A protein surface that mixes aromatic and aliphatic side chains with charged ones poses a chemical problem: a binder must cover the nonpolar patches without leaving buried polar groups unpaired. The site here, spread over strands and loops of the type VI secretion system tube protein Hcp from the Bacteroidota/Chlorobiota group, was such a surface.

The target sequence was: MTDVYLYFHGPDVAGDSQDSENIGAIEIMSFSFGSDMPTTDARSYAGSGTTGKVHMSDFSFVKSTDSASVPLMKHCWIGTHFEKVLVKCYRAHNTGRIEYLNILLESCVVSDFLIGASSGVPTESVMLNYGKISLKYTDSEKLSGKGSANKQVIAYDRVQNLAG

The starting binder, a 112-residue nanobody, was: EVQLVESGGGLVQAGGSLRLSCVASGITVRRSQLAWYRQPPGNERDWVATIYGSDILYADSVKGRFTVSRDNAKNTLYLQMNSLEPEDTATYYCWDARRKIWGQGTLVTVSS

A model of the two together, with the target as the first chain:
Amino acid sequence: MTDVYLYFHGPDVAGDSQDSENIGAIEIMSFSFGSDMPTTDARSYAGSGTTGKVHMSDFSFVKSTDSASVPLMKHCWIGTHFEKVLVKCYRAHNTGRIEYLNILLESCVVSDFLIGASSGVPTESVMLNYGKISLKYTDSEKLSGKGSANKQVIAYDRVQNLAG
Amino acid sequence: EVQLVESGGGLVQAGGSLRLSCVASGITVRRSQLAWYRQPPGNERDWVATIYGSDILYADSVKGRFTVSRDNAKNTLYLQMNSLEPEDTATYYCWDARRKIWGQGTLVTVSS
Repeated sequence: MTDVYLYFHGPDVAGDSQDSENIGAIEIMSFSFGSDMPTTDARSYAGSGTTGKVHMSDFSFVKSTDSASVPLMKHCWIGTHFEKVLVKCYRAHNTGRIEYLNILLESCVVSDFLIGASSGVPTESVMLNYGKISLKYTDSEKLSGKGSANKQVIAYDRVQNLAG
Repeated sequence: EVQLVESGGGLVQAGGSLRLSCVASGITVRRSQLAWYRQPPGNERDWVATIYGSDILYADSVKGRFTVSRDNAKNTLYLQMNSLEPEDTATYYCWDARRKIWGQGTLVTVSS
């Protein structure tokens, strides 16, 4: 059962999801991204162009071949800029399924598209270079109490090197 | 038979407001994931906004000016467009992602 859904908008690339809450989404098997703070840069004025500059990795994801595959290959070849890529993550909850993590990537390019197969079912690894990443985490444990769910929101703009 | 019918387009002065309607038949808007798109003259269709269950996502060019809503009793999706600019001139379409169905479109022209 797929619990991670991805959307491309501006321009659009639709997948094949029939999930009742995520019709037309791209169903993805996994994703990754990360950040690190180079300590050598923090200690060396001569070797660094910045003080305290975080390195943000590109966003990558893995999917099975679907209706999005051919369009994404072409967009990678021509360097299309996408306005938004939205990733929705769900997990089980005693009242069904809840969205606990929402990742919004802005100003994206498909920087890498790899396709391969082993036991006959092709899978694809896709890399997105993004200008800004925003994350929203929703604490499901607080939904059982009174009041609104606790949401934690952070963002990073790689062009301006600004955290939010 | 599933149909989406847009209406409410027209000519409006820059800075003005307009509300578009998308009346659905054969489906229920209450639980559908629906979107607005627009096609500027001579260009490809551009995404405007999508409603995902209770969440709504907007293109940057319209965020803060456009609002999407549903009226479940009328089975209608709305696009409220405020502070219109000439760049908003386009044919506006309603989209049902599940059935991959477009409406026929309604033309909005924003004069300067």

All structures and binding effects described here were predicted by computation, and none was measured in an experiment. Each variant was built on the best design so far, called the incumbent.

The first variant changed Q to Y at position 33, in CDR1, where the glutamine hydrogen-bonded to the backbone of target E21. With this substitution, binding was expected to increase relative to the starting design. The pose shifted, and the tyrosine lay against target Y7, H9, A14 and G24, with hydrogen bonds to D12 and the F8 backbone. Its broad ring probably covered a surface that glutamine could not. This variant became the incumbent.

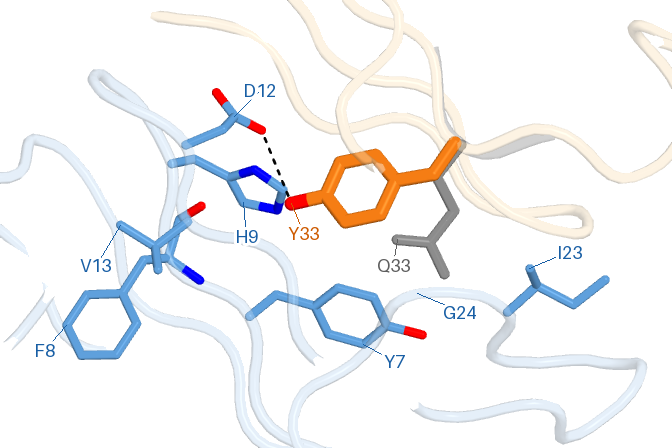
Q to Y at position 33 near target Y7, F8, H9 and D12, with the old binder laid onto the new pose, the old side chain gray, the new one orange and target residues blue. Only one of the repeated predictions is pictured each time, with dashes for its possible hydrogen bonds; a bond that most other predictions lack is treated as absent in the text.

The next variant combined Y to L at position 33 with two CDR2 substitutions, T to Q at position 50 and Y to L at position 52. Binder Y33 held the contacts just described, T50 hydrogen-bonded to target H9 and D12, and Y52 rested on target Y7, H9 and L86. The change was predicted to hurt binding severely. No reliable pose emerged, so contacts could not explain the loss or divide it among the substitutions.

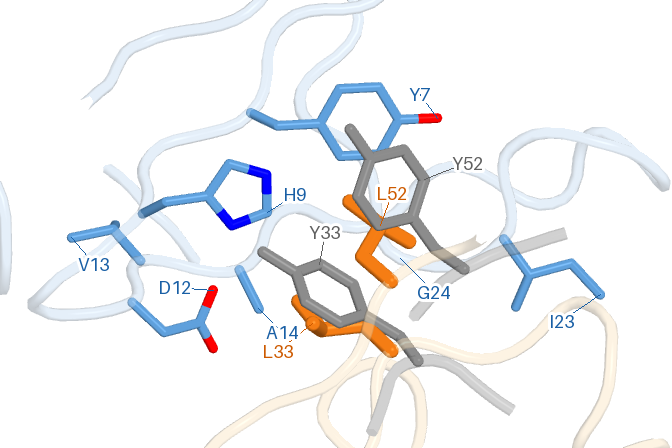
Y to L at positions 33 and 52, with target Y7, H9, D12 and A14.

A single substitution followed, Y to S at position 33, replacing the ring that met target Y7, H9, A14 and G24. Afterward, the modelled complex was far less stable. Serine made no lasting contact with the target, and binder T50 lost its hydrogen bond to target D12. A hydroxyl on so short a side chain apparently could not stand in for the ring.

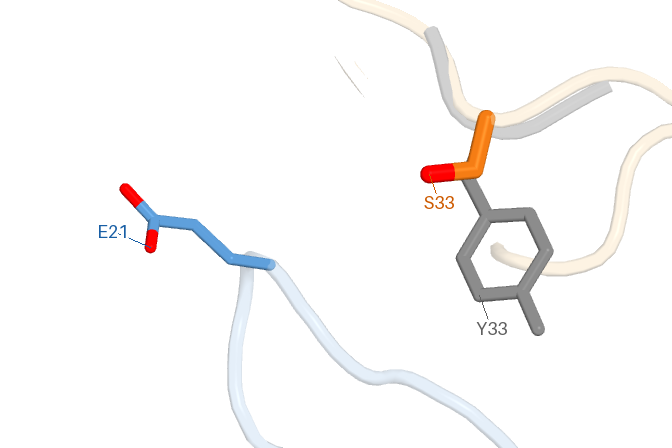
Y to S at position 33, with the old binder laid onto the new pose and target E21 drawn.

In CDR3, R to L at position 98 replaced an arginine that only grazed target A14 and Q18. The predicted interaction was essentially undisturbed. Leucine brushed target A14, G15, I23 and G24, suggesting that neither side chain was buried enough to matter much. The incumbent kept its arginine.

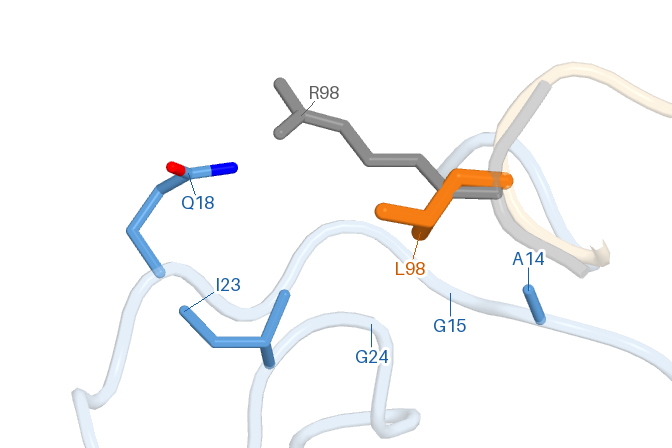
R to L at position 98, beside target A14, G15, Q18, I23 and G24.

Another variant made Y to L at position 33, T to D at position 50 and Y to F at position 52, all at residues touching target H9. Together they rendered the binder far less potent in predicted binding, and its placement was uncertain. Aspartate might have repelled target D12, but the ring at binder position 33 was also gone, so the cause remained unresolved.

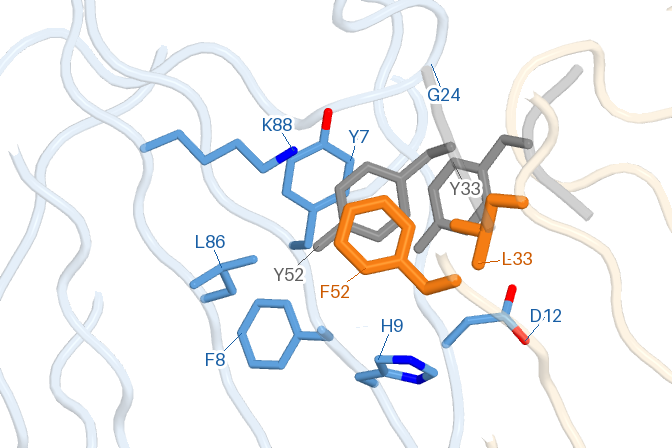
Y to L at position 33 and Y to F at position 52, with target Y7, H9, D12 and L86.

Next came Y to K at position 33, A to V at position 59 and R to K at position 98. The tyrosine lay on the patch around target Y7 and H9, while binder A59 in CDR2 skimmed target E83 and binder R98 skimmed target A14 and Q18. Binding was expected to fall far below that of the incumbent. Without a trustworthy pose, loss of the ring was a plausible but unisolated cause.

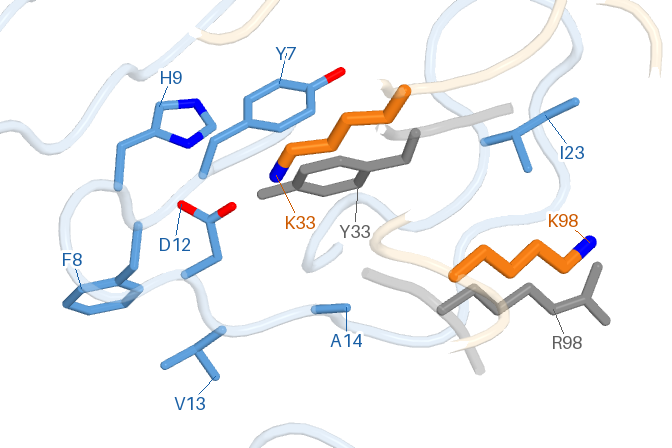
Y to K at position 33 and R to K at position 98, with target Y7, H9, A14 and I23.

Y to Q at position 33 then restored the original residue, alongside Y to T at position 58 and A to L at position 59. Unlike the well-packed binder Y33, those CDR2 residues had only light contact, with target K84 and E83 respectively. This change hurt computed binding greatly. Binder L59 settled against target E83, but T58 still only brushed target K84, and Q33 scarcely reached the patch the ring had covered. The added packing apparently could not make up the difference.

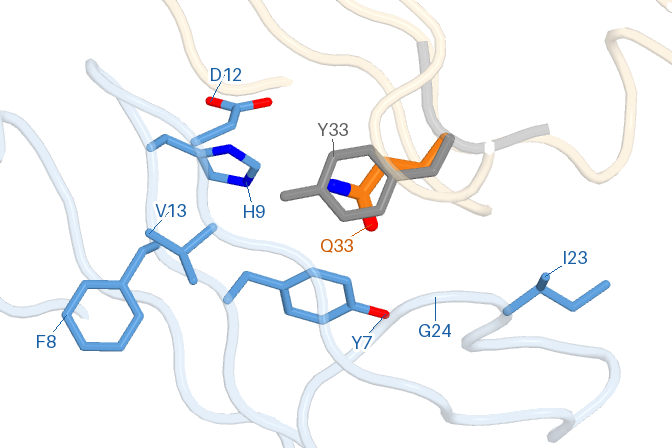
Y to Q at position 33, with target Y7, F8, H9, D12 and G24.

The following variant changed Y to P at position 52, where the tyrosine leaned on target Y7, H9 and L86. The resulting complex was predicted to be more stable. Proline kept the contacts with target Y7 and H9, while binder L57 picked up target L86 and released K84. Binder Y33 gained a hydrogen bond to target H9, and framework Y37 packed against target D12. A compact residue may have let its neighbours seat better. The new incumbent carried Y33 and P52.

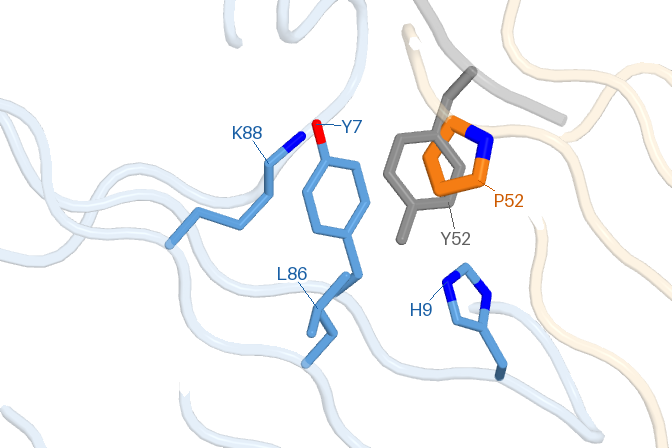
Y to P at position 52, with target Y7, H9, L86 and K88.

Back in CDR3, K to L at position 100 replaced a lysine in marginal contact with target P71. The substitution left the modelled interaction about as it was. Leucine found no steady partner, as might be expected at the fringe of an interface, and was not retained.

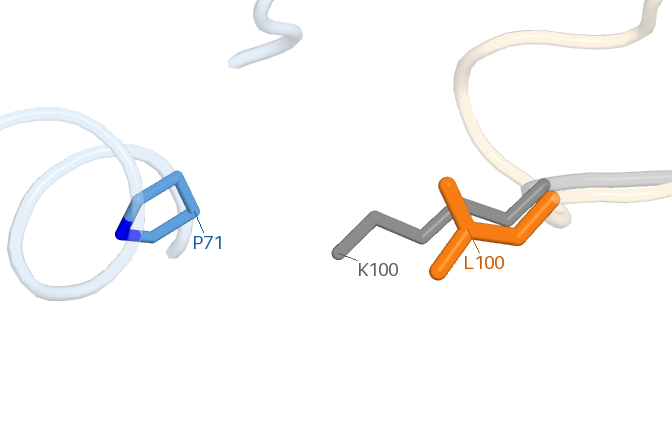
K to L at position 100, with target P71.

In CDR1, R to K at position 31 kept the positive charge of a residue that grazed target S20 and I23. It rendered the binder neither more nor less potent in the prediction. Lysine packed against target I23, but this contact seemed to add little, and the incumbent stood.

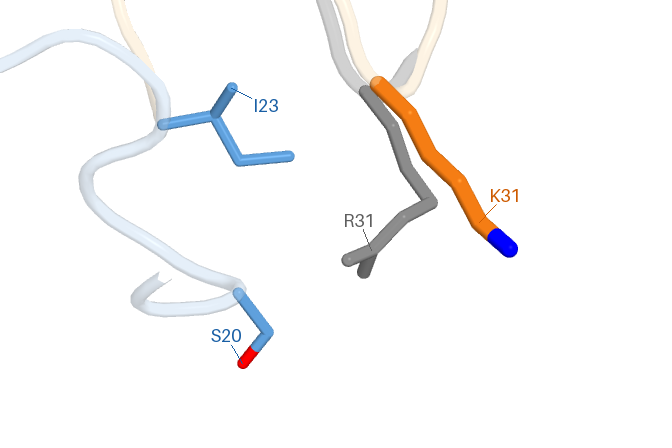
R to K at position 31, beside target S20 and I23.

Y to F at position 33 removed only the hydroxyl from a residue that hydrogen-bonded to target H9, D12 and the F8 backbone. Binding was expected to stay about level with the incumbent. Phenylalanine lost those bonds but still covered target Y7, H9, A14 and G24, and binder D55 gained contact with target K88. Set beside the serine variant, this suggested that the ring supplied most of the benefit. Hydrogen bonds often yield little net gain because they replace bonds to water. Tyrosine stayed.

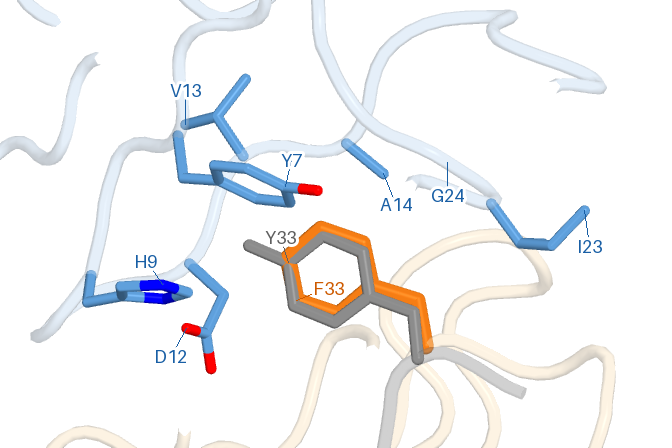
Y to F at position 33, with target Y7, H9, D12, A14 and G24.

Y to P at position 58 exchanged a CDR2 residue that lightly touched target K84. The change was roughly neutral for predicted binding. Proline touched the same lysine just as lightly, and binder L57 regained its packing there. The side chain at position 58 seemed to contribute little, and the incumbent was unchanged.

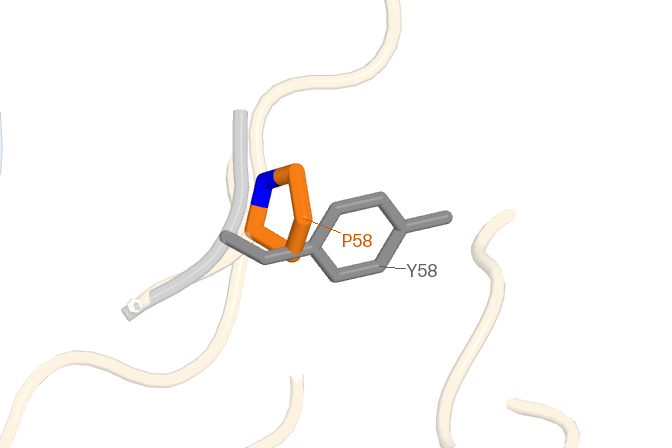
Y to P at position 58, with no target residue near enough to be drawn.

The next variant joined P to T at position 52, G to S at position 53 and R to N at position 99. The proline rested on target Y7 and H9, the glycine brushed target E21, and the CDR3 arginine had no steady target contact. Following these substitutions, the modelled complex was more stable. Binder T52 kept contact with target Y7, binder S53 packed against target E21, and binder S54 gained a hydrogen bond to that glutamate's backbone. Binder D55 now lay against target K88 and was no longer close to the like charge of target E99, while binder N99 stayed unengaged. A better-seated CDR2 was a likely explanation, though no substitution could be credited alone. All three passed into the new incumbent.

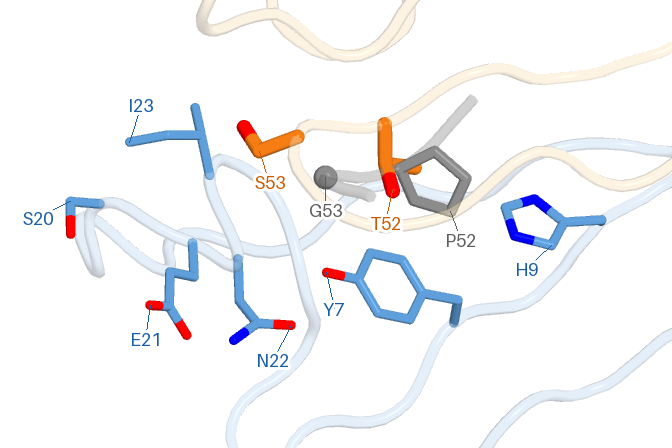
P to T at position 52 and G to S at position 53, with target Y7, H9, S20 and E21.

Another combination made A to R at position 35, T to M at position 52 and S to Y at position 54. The CDR1 alanine barely reached target D12, the threonine met target Y7, and the serine hydrogen-bonded to target K88 and the E21 backbone. The predicted interaction was badly undermined. Binder R35 formed a salt bridge with target D12 and binder M52 reached target L86, but Y54 lost the serine's bonds. The pose shifted, and binder Y33 left target Y7, F8 and H9 for E21. The added bulk probably displaced the ring, at a cost the salt bridge did not repay.

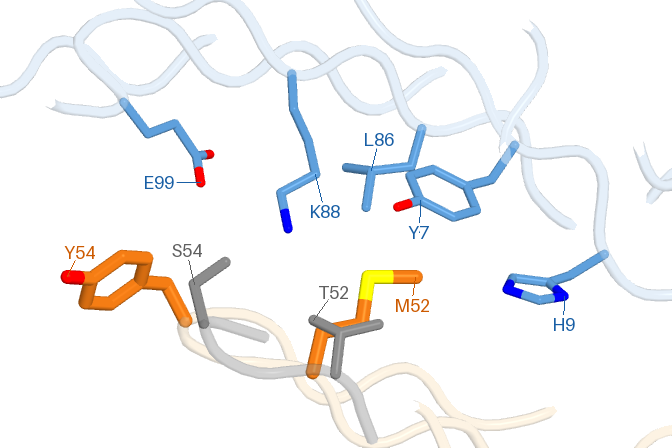
T to M at position 52 and S to Y at position 54 near target Y7, L86, K88 and E99, with the old binder laid onto the new pose.

S to T at position 54 was then combined with L to V at position 57 and A to M at position 97. The serine bonded to target E21 and K88, the leucine lay on target H9 and K84, and the CDR3 alanine grazed target D12 and A14. These substitutions rendered the binder less potent in computed binding. Valine kept the leucine's partners and methionine covered target D12, V13 and A14, but threonine met target E21 without either hydrogen bond. Binder Y33 lost its bond to the target F8 backbone, and both it and binder Y37 lost packing on target D12. The missing bonds or crowding by methionine could have been responsible.

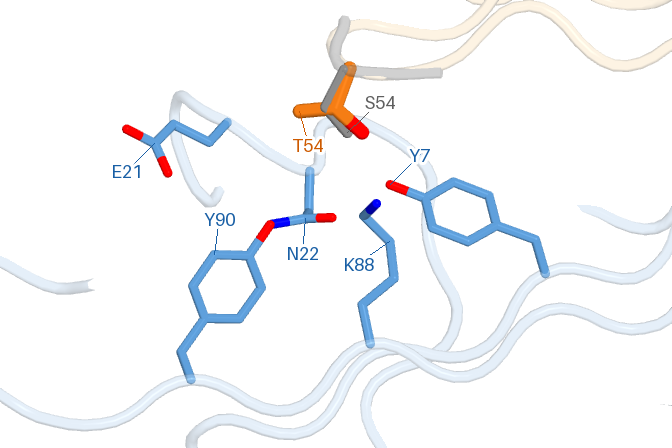
S to T at position 54, with target Y7, E21, N22, K88 and Y90.

R to Y at position 98 replaced an arginine that by now rested on target I23 and G24. Binding was expected to remain about level with the incumbent. Tyrosine kept both contacts and added target D16, while binder T50 lost packing on target D12. As with leucine earlier, the position seemed tolerant, and the substitution was not adopted.

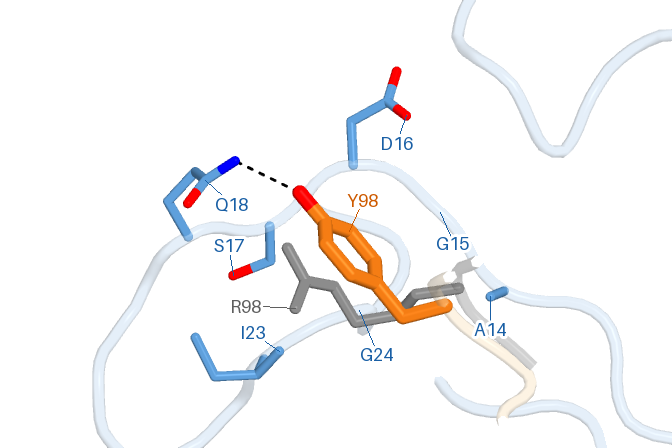
R to Y at position 98, with target A14, D16, I23 and G24.

The best design overall carried Q to Y at position 33, Y to T at position 52, G to S at position 53 and R to N at position 99. It was predicted to bind far better than the start, with a confidently modelled interface.

Its sequence was: EVQLVESGGGLVQAGGSLRLSCVASGITVRRSYLAWYRQPPGNERDWVATITSSDILYADSVKGRFTVSRDNAKNTLYLQMNSLEPEDTATYYCWDARNKIWGQGTLVTVSS

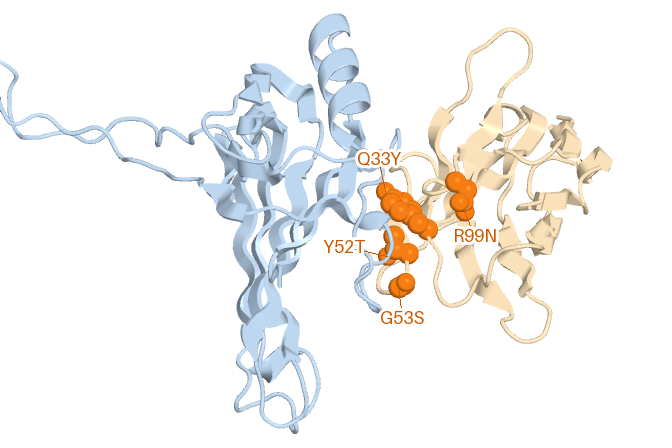
The whole final complex, with the target pale blue, the binder pale orange and side chains that differ from the start as orange spheres.

Above all, the predictions favored an aromatic ring at binder position 33, tyrosine or phenylalanine, lying on target Y7, H9, A14 and G24. In CDR2 they favored a compact residue at position 52 against target Y7, with small polar residues at 53 and 54 facing target E21. Binder T50 hydrogen-bonded to target D12, binder D55 formed a salt bridge with target K88, and aliphatic binder L57 covered target H9 and K84, although none was tested alone. The framework supplied further contacts that were never varied: Y37 with target D12, W47 with target H9, G10, E83 and K84, and D60 with target K84.

Binder positions 31, 58, 98 and 100 tolerated the single substitutions tried without predicted gain. The predictions argued against giving up the ring at position 33, and against combinations that added bulk near target D12 while sacrificing the hydrogen bonds of binder S54.